User: A lysine sits on a strand of my target, beside a loop of mostly small residues. The protein is the membrane-bound lysozyme inhibitor of C-type lysozyme from Leminorella, and I have a 69-residue minibinder for it.

Target: MNRRIMMVMAAAALMAGCSASSTNQDNAEQTLEYQCETKTLSVALNNGGDSVVLMMDGQARHLVQVISASGAKYSDGEYTFWSKGDGAIVMRGEEIQLRECSLIK

Starting binder: SPYFPPDEADLRRWQRWVREMERSGELDREEIIALLEAAGILAREFEDPRLRREVIELMGRIRRLLAQV

In silico complex, binder last:
């Protein structure tokens, strides 16, 4: 999915005089932990919020944001992570794989 | 029927997205079509007349963007 809204490159061009720590923090992943019915799920969200990495079936999966009327939805074409507020689910195709996921605070 | 029904926060997110497209002029036809379909879901799901009016206005903005691509 092409996400042109992520074009904050103009602000990044102004960072020529900025510290390296600011650049690293702007690209750092934010890790969220969810308690689902059957397991805990760690979700690494990139700084721009347009992709996530999560572990499913012992493999890291990189999901990109897709347009959704409600909440935030990310997909790699096979798996979907869909969140709203503190709630989330994980789907494979149309089948829910992890349900009733709640953000651990 | 969505697992997570849309609400006002979703509308505010869509309004920000459309505003950024208008500001940057970076337009993608497939994204705009998907946004229009999503806005249609909001229009159907919202019962508050004020929110429905805002969605209708947003759909008009999205249609203008679609005409540019």
């Amino acid at each position: 999915m092409n996400r042109r809204i992520m074009m904050v490159m103009a602000a990044a061009a102004l960072m020529a005089g900025c510290s390296a720590s600011s650049t690293n923090q702007d690209n750092a992943e934010q890790t969220l932990e969810y308690q689902c019915e059957t397991k805990t799920l760690s979700v690494a969200l990139n700084n721009g919020g347009d992709s996530v990495v999560l572990m499913m079936d012992g493999q890291a999966r990189h999901l990109v944001q897709v347009i959704s009327a409600s909440g935030a939805k990310y997909s790699d074409g096979e798996y979907t992570f869909w969140s709203k507020g503190d709630g989330a689910i994980v789907m494979r195709g149309e089948e829910i794989q992890l349900r009733e996921c709640s953000l651990i605070k | 029927s969505p697992y997570f029904p849309p609400d006002e926060a979703d509308l505010r997110r869509w309004q920000r997205w459309v505003r950024e497209m208008e500001r940057s002029g970076e337009l993608d036809r497939e994204e705009i079509i998907a946004l229009l379909e999503a806005a249609g879901i909001l229009a159907r799901e919202f019962e508050d007349p004020r929110l429905r009016r805002e969605v209708i206005e947003l759909m008009g903005r999205i249609r203008r963007l679609l005409a540019q691509v």

How do they meet?

Expert: All structures and binding outcomes here are computed, not measured. That lysine is target Lys84, which forms salt bridges with binder Asp7 and Asp10. The binder's opening loop lies against the strands around it, while its two helices cover the target loop from Ile67 to Gly71.

User: Taking each step against the best design so far, do the binder edits p.Tyr3Val and p.Glu31Val tighten or loosen binding?

Expert: They are predicted to loosen it. In the opening loop, Tyr3 reaches target Trp82, Ile89 and Ile96, whereas the shorter valine misses Ile96. Position 31, in the second helix, still meets target Ile67. The lost hydrophobic contact may matter, but the edits are not separated.

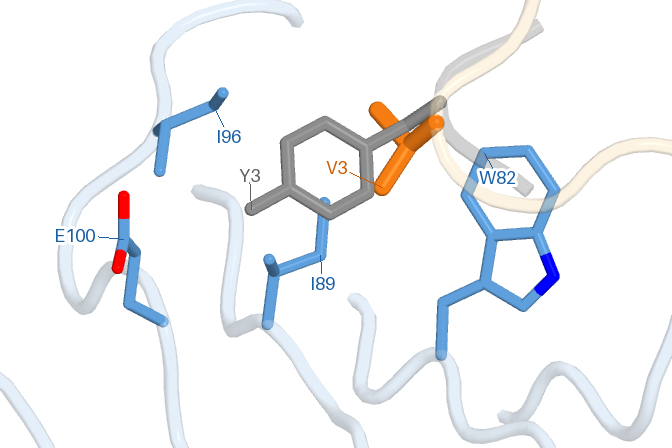
The edit p.Tyr3Val near target Trp82, Ile89 and Ile96, with the old side chain gray, the new one orange and target residues blue. Here and below, any dashes link polar atoms that lie close in one sampled model; some don't hold up in repeat predictions, and the text doesn't count them.

User: Does binding go down with p.Glu31Val and p.Leu42Glu?

Expert: Yes, it is predicted to. Val31 only grazes target Ile67, and Glu42 loses the leucine's faint contact with target Ala69. The binder also repositions, giving up the contacts of Pro5 and Pro6 with target Ser70, which may explain the decline.

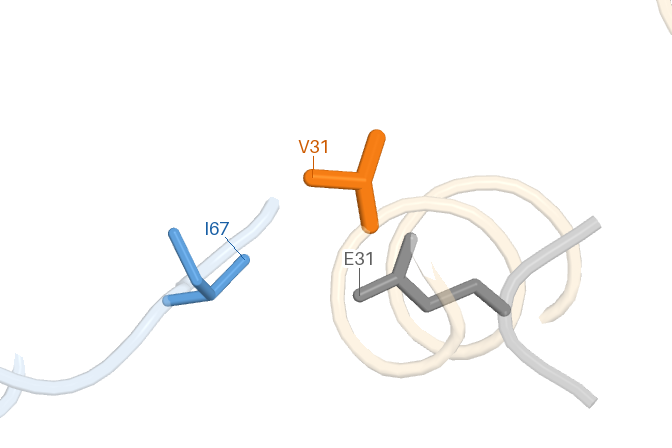
The edit p.Glu31Val beside target Ile67, with the old binder overlaid on the new pose.

User: What is the impact of p.Asp10Tyr, p.Trp14Thr and p.Glu31Tyr?

Expert: Strongly negative, by prediction, and the variant cannot be placed reliably. In the first helix, Asp10 normally pairs with target Lys84 and hydrogen-bonds to the Gly71 backbone, while Trp14 covers target Ile67 through Ala69. A bulky, neutral tyrosine cannot supply that salt bridge, though any of these edits could contribute.

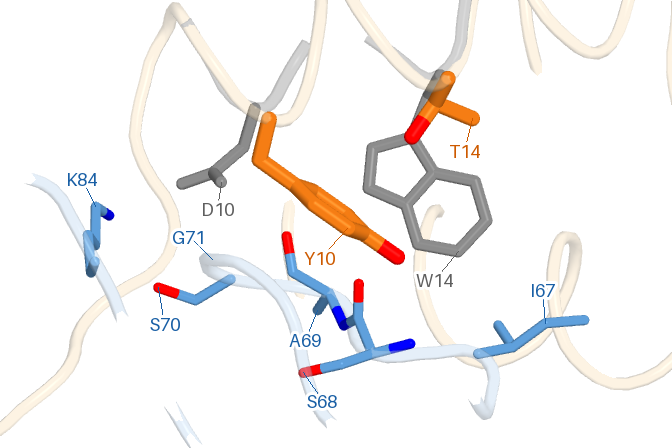
The edits p.Asp10Tyr and p.Trp14Thr, overlaid on the earlier pose near target Ile67 through Gly71 and Lys84.

User: How does binding shift, if at all, with p.Glu31Val and p.Leu35Met?

Expert: Predicted binding stays about level. Both new side chains merely brush target Ile67, but binder Arg13 gains a hydrogen bond to the Ala69 backbone and Trp17 reaches target Val8. Gains and losses may cancel. The starting design stays.

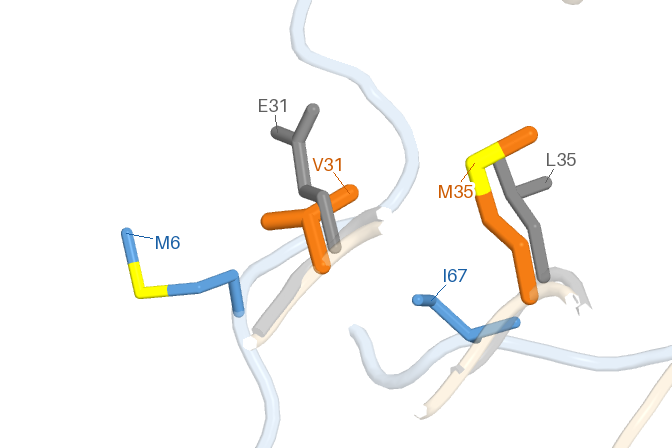
The edits p.Glu31Val and p.Leu35Met near target Met6 and Ile67, with the old binder overlaid on the new pose.

User: Is binding tighter or looser with p.Asp28Trp and p.Glu31Trp?

Expert: Looser, in the prediction. Trp31 adds target Ile5 and Met9 to its Ile67 contact, and Trp28, in the loop between the helices, skims target Met6 where aspartate had no steady partner. The pose moves, perhaps to accommodate the rings, so extra contact need not help.

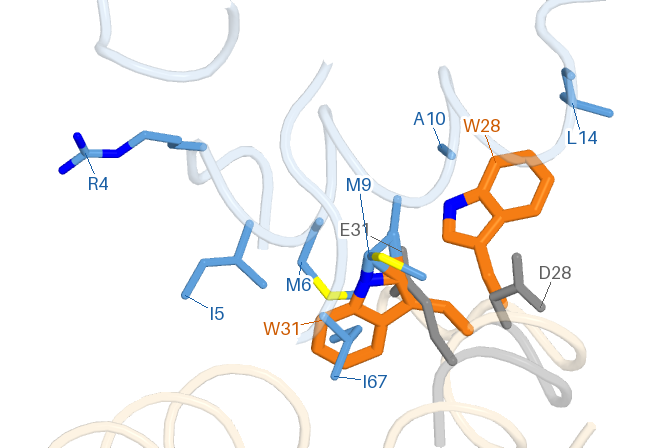
The edits p.Glu31Trp and p.Asp28Trp near target Ile5, Met6, Met9 and Ile67.

User: Does binding fall after p.Asp10Glu and p.Ala34Ile?

Expert: Yes, it is expected to fall sharply, and no dependable pose emerges. Glutamate keeps the charge but is longer, which could spoil the fit between target Gly71 and Lys84. Isoleucine could also crowd target Ile67, which Ala34 touches from the second helix.

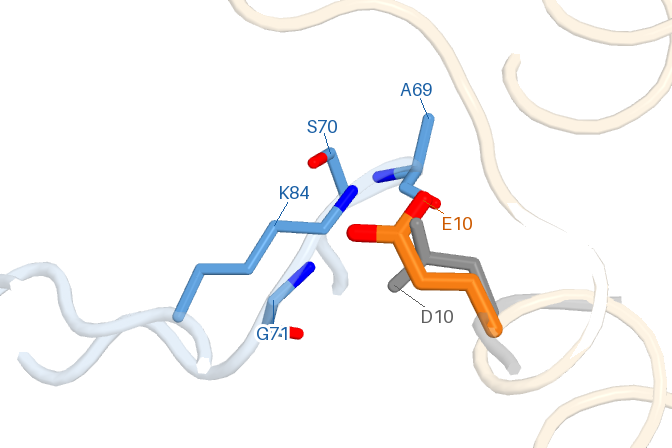
The edit p.Asp10Glu, overlaid on the earlier pose near target Ala69, Ser70, Gly71 and Lys84.

User: How would you describe the effect of p.Pro5Arg and p.Leu27Arg?

Expert: Negative, the prediction suggests. Arg5 keeps the backbone hydrogen bonds to target Ser70 and Lys84, but neighbouring Phe4 loses its own to Ser70. Position 27 has no lasting target contact either way. Proline's rigidity may help shape the opening loop.

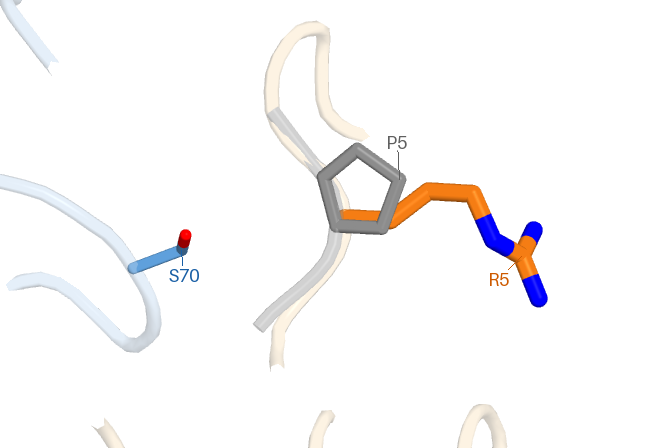
The edit p.Pro5Arg beside target Ser70.

User: Which way does binding move with p.Pro5Val and p.Leu35Ala?

Expert: Downward, as modelled. Val5 loses the backbone bonds to target Ser70 and Lys84, and Phe4 again loses its bond to Ser70. Ala35 no longer reaches target Ile67. Both the loop and the helix give up contacts, so either edit could be responsible.

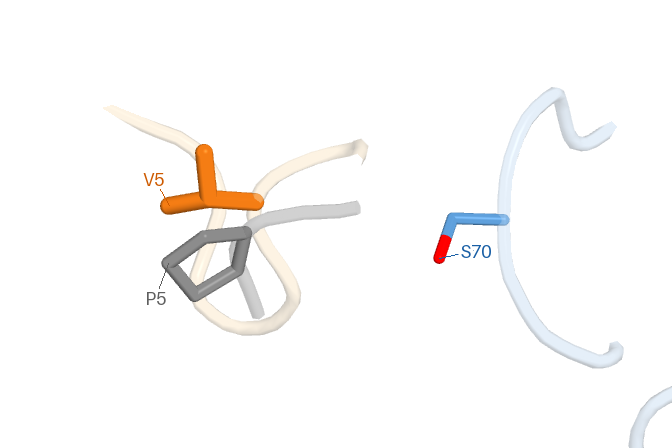
The edit p.Pro5Val beside target Ser70.

User: Do p.Asp10Glu, p.Glu20Asp and p.Ala34Gly make binding tighter or looser?

Expert: Far looser, by prediction, with no trustworthy placement. Glu20 has no regular target contact to lose, while glycine removes the methyl group facing target Ile67 and may weaken the helix. Glu10 now accompanies a large drop with both a bigger and a smaller residue at 34, which casts suspicion on its extra length.

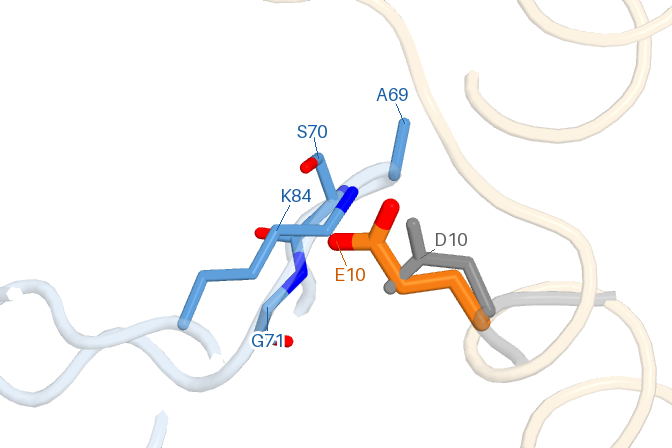
The edit p.Asp10Glu, superimposed on the earlier pose beside target Ala69 through Gly71 and Lys84.

User: Does binding go down with p.Tyr3Val, p.Trp14Leu and p.Leu35Met?

Expert: No, it is predicted to rise greatly, and this becomes the best design so far. Val3 keeps target Trp82 and Ile89, and Met35 rests against Ile67. Leu14 only grazes Ile67, giving up tryptophan's broad contact and its hydrogen bond to the Ala69 backbone. Meanwhile, binder Asp10 gains a hydrogen bond to target Ser70.

Removing the bulky ring may let the first helix sit better. The other two edits appear in earlier steps without a gain, which points toward Leu14 but does not isolate it.

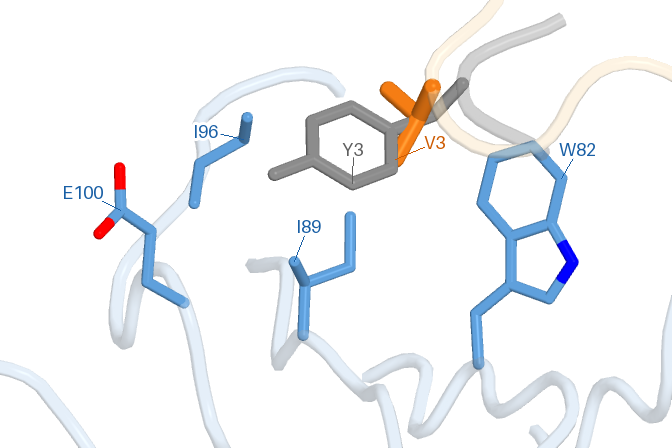
The edit p.Tyr3Val near target Trp82, Ile89, Ile96 and Glu100.

User: What impact do p.Pro5Leu, p.Arg13Leu and p.Ala34Glu have?

Expert: A negative one, as computed. Leu13, in the first helix, cannot make arginine's hydrogen bonds to the backbone of target Ser68 and Gly71. Leu5 keeps its backbone bonds but lacks proline's stiffness, and Glu34 puts a charge against hydrophobic target Ile67. Any of these might contribute.

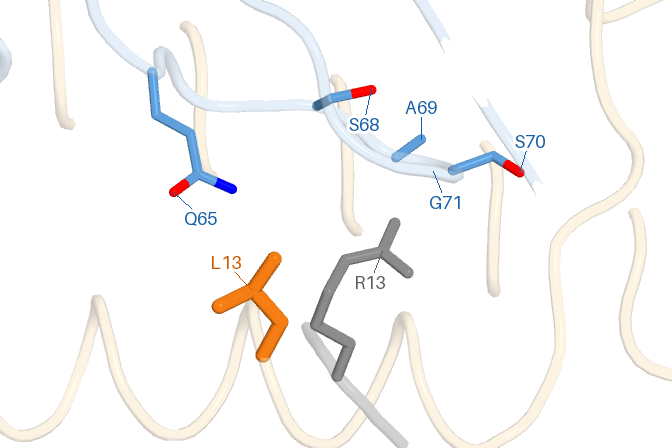
The edit p.Arg13Leu near target Gln65 and Ser68 through Gly71.

User: How does binding shift with p.Glu31Trp, p.Ala34Met and p.Ile41Met?

Expert: Steeply downward, in the prediction. In the best design so far, Glu31 hydrogen-bonds to the target Met1 backbone and forms a salt bridge with Arg4. Trp31 trades these for Ile67. Met34 and Met41 keep their contacts with target Ile67 and Ala69, so the lost polar bonds or added bulk along this helix could be at fault.

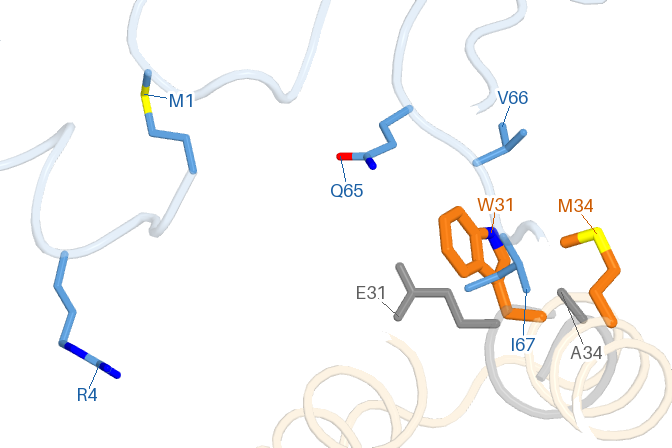
The edits p.Glu31Trp and p.Ala34Met near target Met1, Arg4 and Ile67.

User: Is binding tighter or looser with p.Glu26Asn and p.Met35Leu?

Expert: Neither; it is predicted to be about the same, and the edits are not kept. Loop position 26 loses its backbone hydrogen bond to target Arg4, while Leu35 meets Ile67 as methionine does. That bond seems dispensable, and either hydrophobic side chain appears to suit position 35.

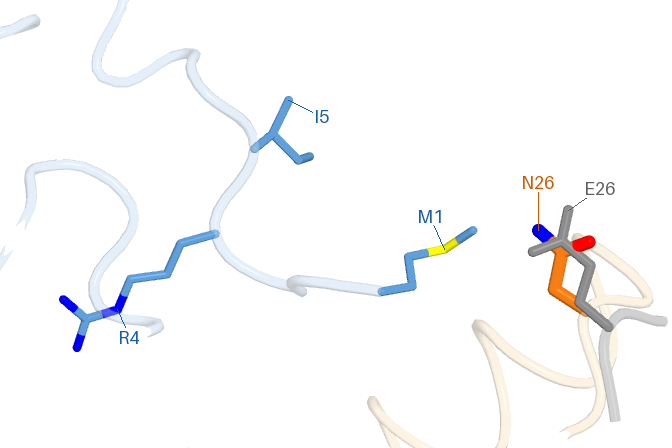
The edit p.Glu26Asn near target Met1, Arg4 and Ile5.

User: Does binding decline after p.Asp10Asn, p.Glu31Leu and p.Leu42Met?

Expert: Yes, a large decline is predicted. Asn10 still hydrogen-bonds to the target loop's backbone, but loses the Lys84 salt bridge and the bond to Ser70. Leu31 exchanges target Met1 and Arg4 for Ile67, and Met42 stays against Ala69. Asparagine is close to aspartate in size, so the missing charge is a plausible cause.

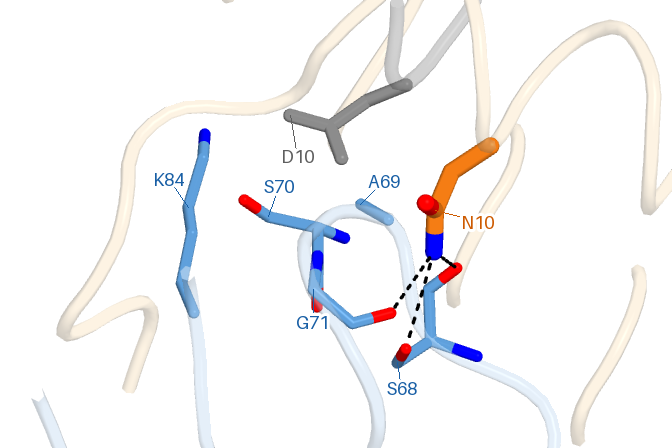
The edit p.Asp10Asn near target Ser68 through Gly71 and Lys84.

User: What is the impact of p.Glu31Val and p.Leu42Glu on the present design?

Expert: Positive, by prediction, giving a new best design so far. Val31 abandons target Met1 and Arg4 and lightly touches Ile67, while Glu42 lies against Ala69 as leucine did. The contacts do not explain the gain, but they suggest the Arg4 salt bridge is unnecessary. This same pair lowers predicted binding in the starting design, so context matters.

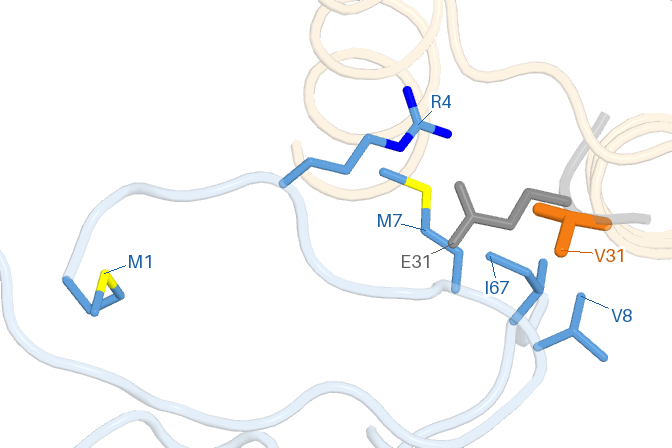
The edit p.Glu31Val near target Met1, Arg4 and Ile67.

User: How does binding shift with p.Arg13Gln and p.Ile41Val?

Expert: Upward, as modelled, and both edits are carried forward. Gln13 drops arginine's hydrogen bonds to target Ser68 and Gly71, and the smaller Val41 keeps contact with Ala69. The binder settles differently, perhaps because shorter side chains fit the loop more easily. Arginine's bonds therefore look optional, although neither edit can be credited alone.

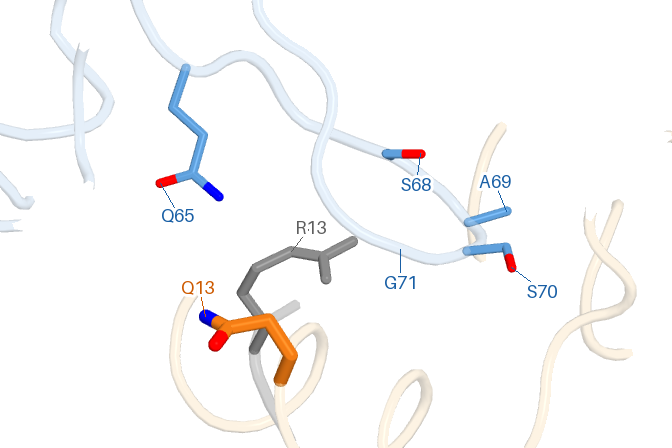
The edit p.Arg13Gln near target Gln65 and Ser68 through Gly71.

User: Do p.Asp10Gln and p.Ala34Val tighten or loosen binding?

Expert: They are predicted to loosen it greatly, leaving the pose uncertain. Glutamine is both longer than aspartate and uncharged, so it cannot preserve the salt bridge with target Lys84. Branched valine may also fit poorly where alanine meets target Ile67.

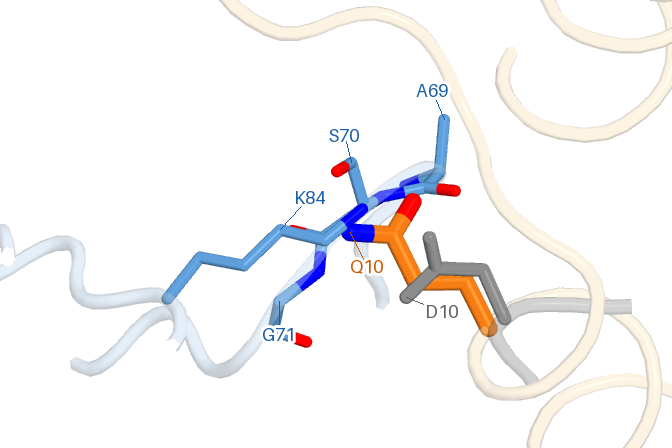
The edit p.Asp10Gln, overlaid on the earlier pose near target Ala69, Ser70, Gly71 and Lys84.

User: Which design is best overall?

Expert: The one carrying p.Tyr3Val, p.Arg13Gln, p.Trp14Leu, p.Glu31Val, p.Leu35Met, p.Ile41Val and p.Leu42Glu. It is predicted to bind far better than the start, with a confidently modelled interface.

Its sequence: SPVFPPDEADLRQLQRWVREMERSGELDREVIIAMLEAAGVEAREFEDPRLRREVIELMGRIRRLLAQV

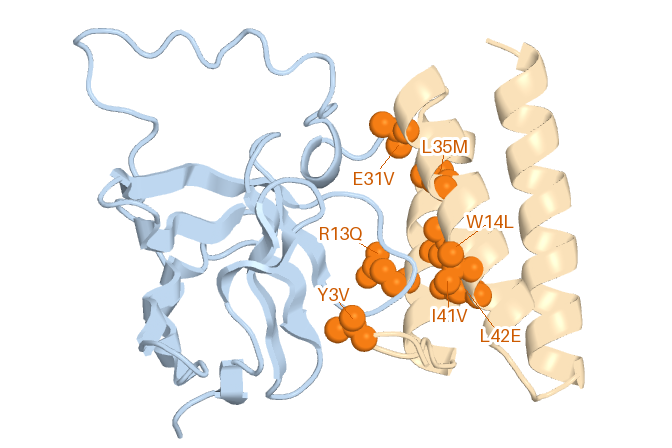
The final complex, with the target pale blue, the binder pale orange and side chains that differ from the start as orange spheres.

User: What does this target want from a binder?

Expert: The predictions favor a short, negatively charged side chain at binder position 10, where aspartate joins target Ser70, Gly71 and Lys84, with Asp7 also pairing with the lysine. Every replacement of Asp10 comes with a large predicted loss, though always alongside other edits.

In the opening loop, they favor hydrophobic Val3 against target Trp82 and Ile89, aromatic Phe4 across Trp82 through Lys84, Gly87 and Ala88, and Pro5 with backbone bonds to Ser70 and Lys84.

Around target Ile67, they favor a nonpolar surface of binder Trp17, Val31, a small Ala34, and methionine or leucine at 35. Binder Ala38, Val41 and Glu42 cover target Ala69, and the best design has shorter side chains than the start at 13 and 14.

The predictions argue against lengthening or neutralizing Asp10, replacing Pro5 or Ala34, and putting large aromatic rings at 31. Extra contacts with the target's N-terminal segment bring no clear predicted benefit.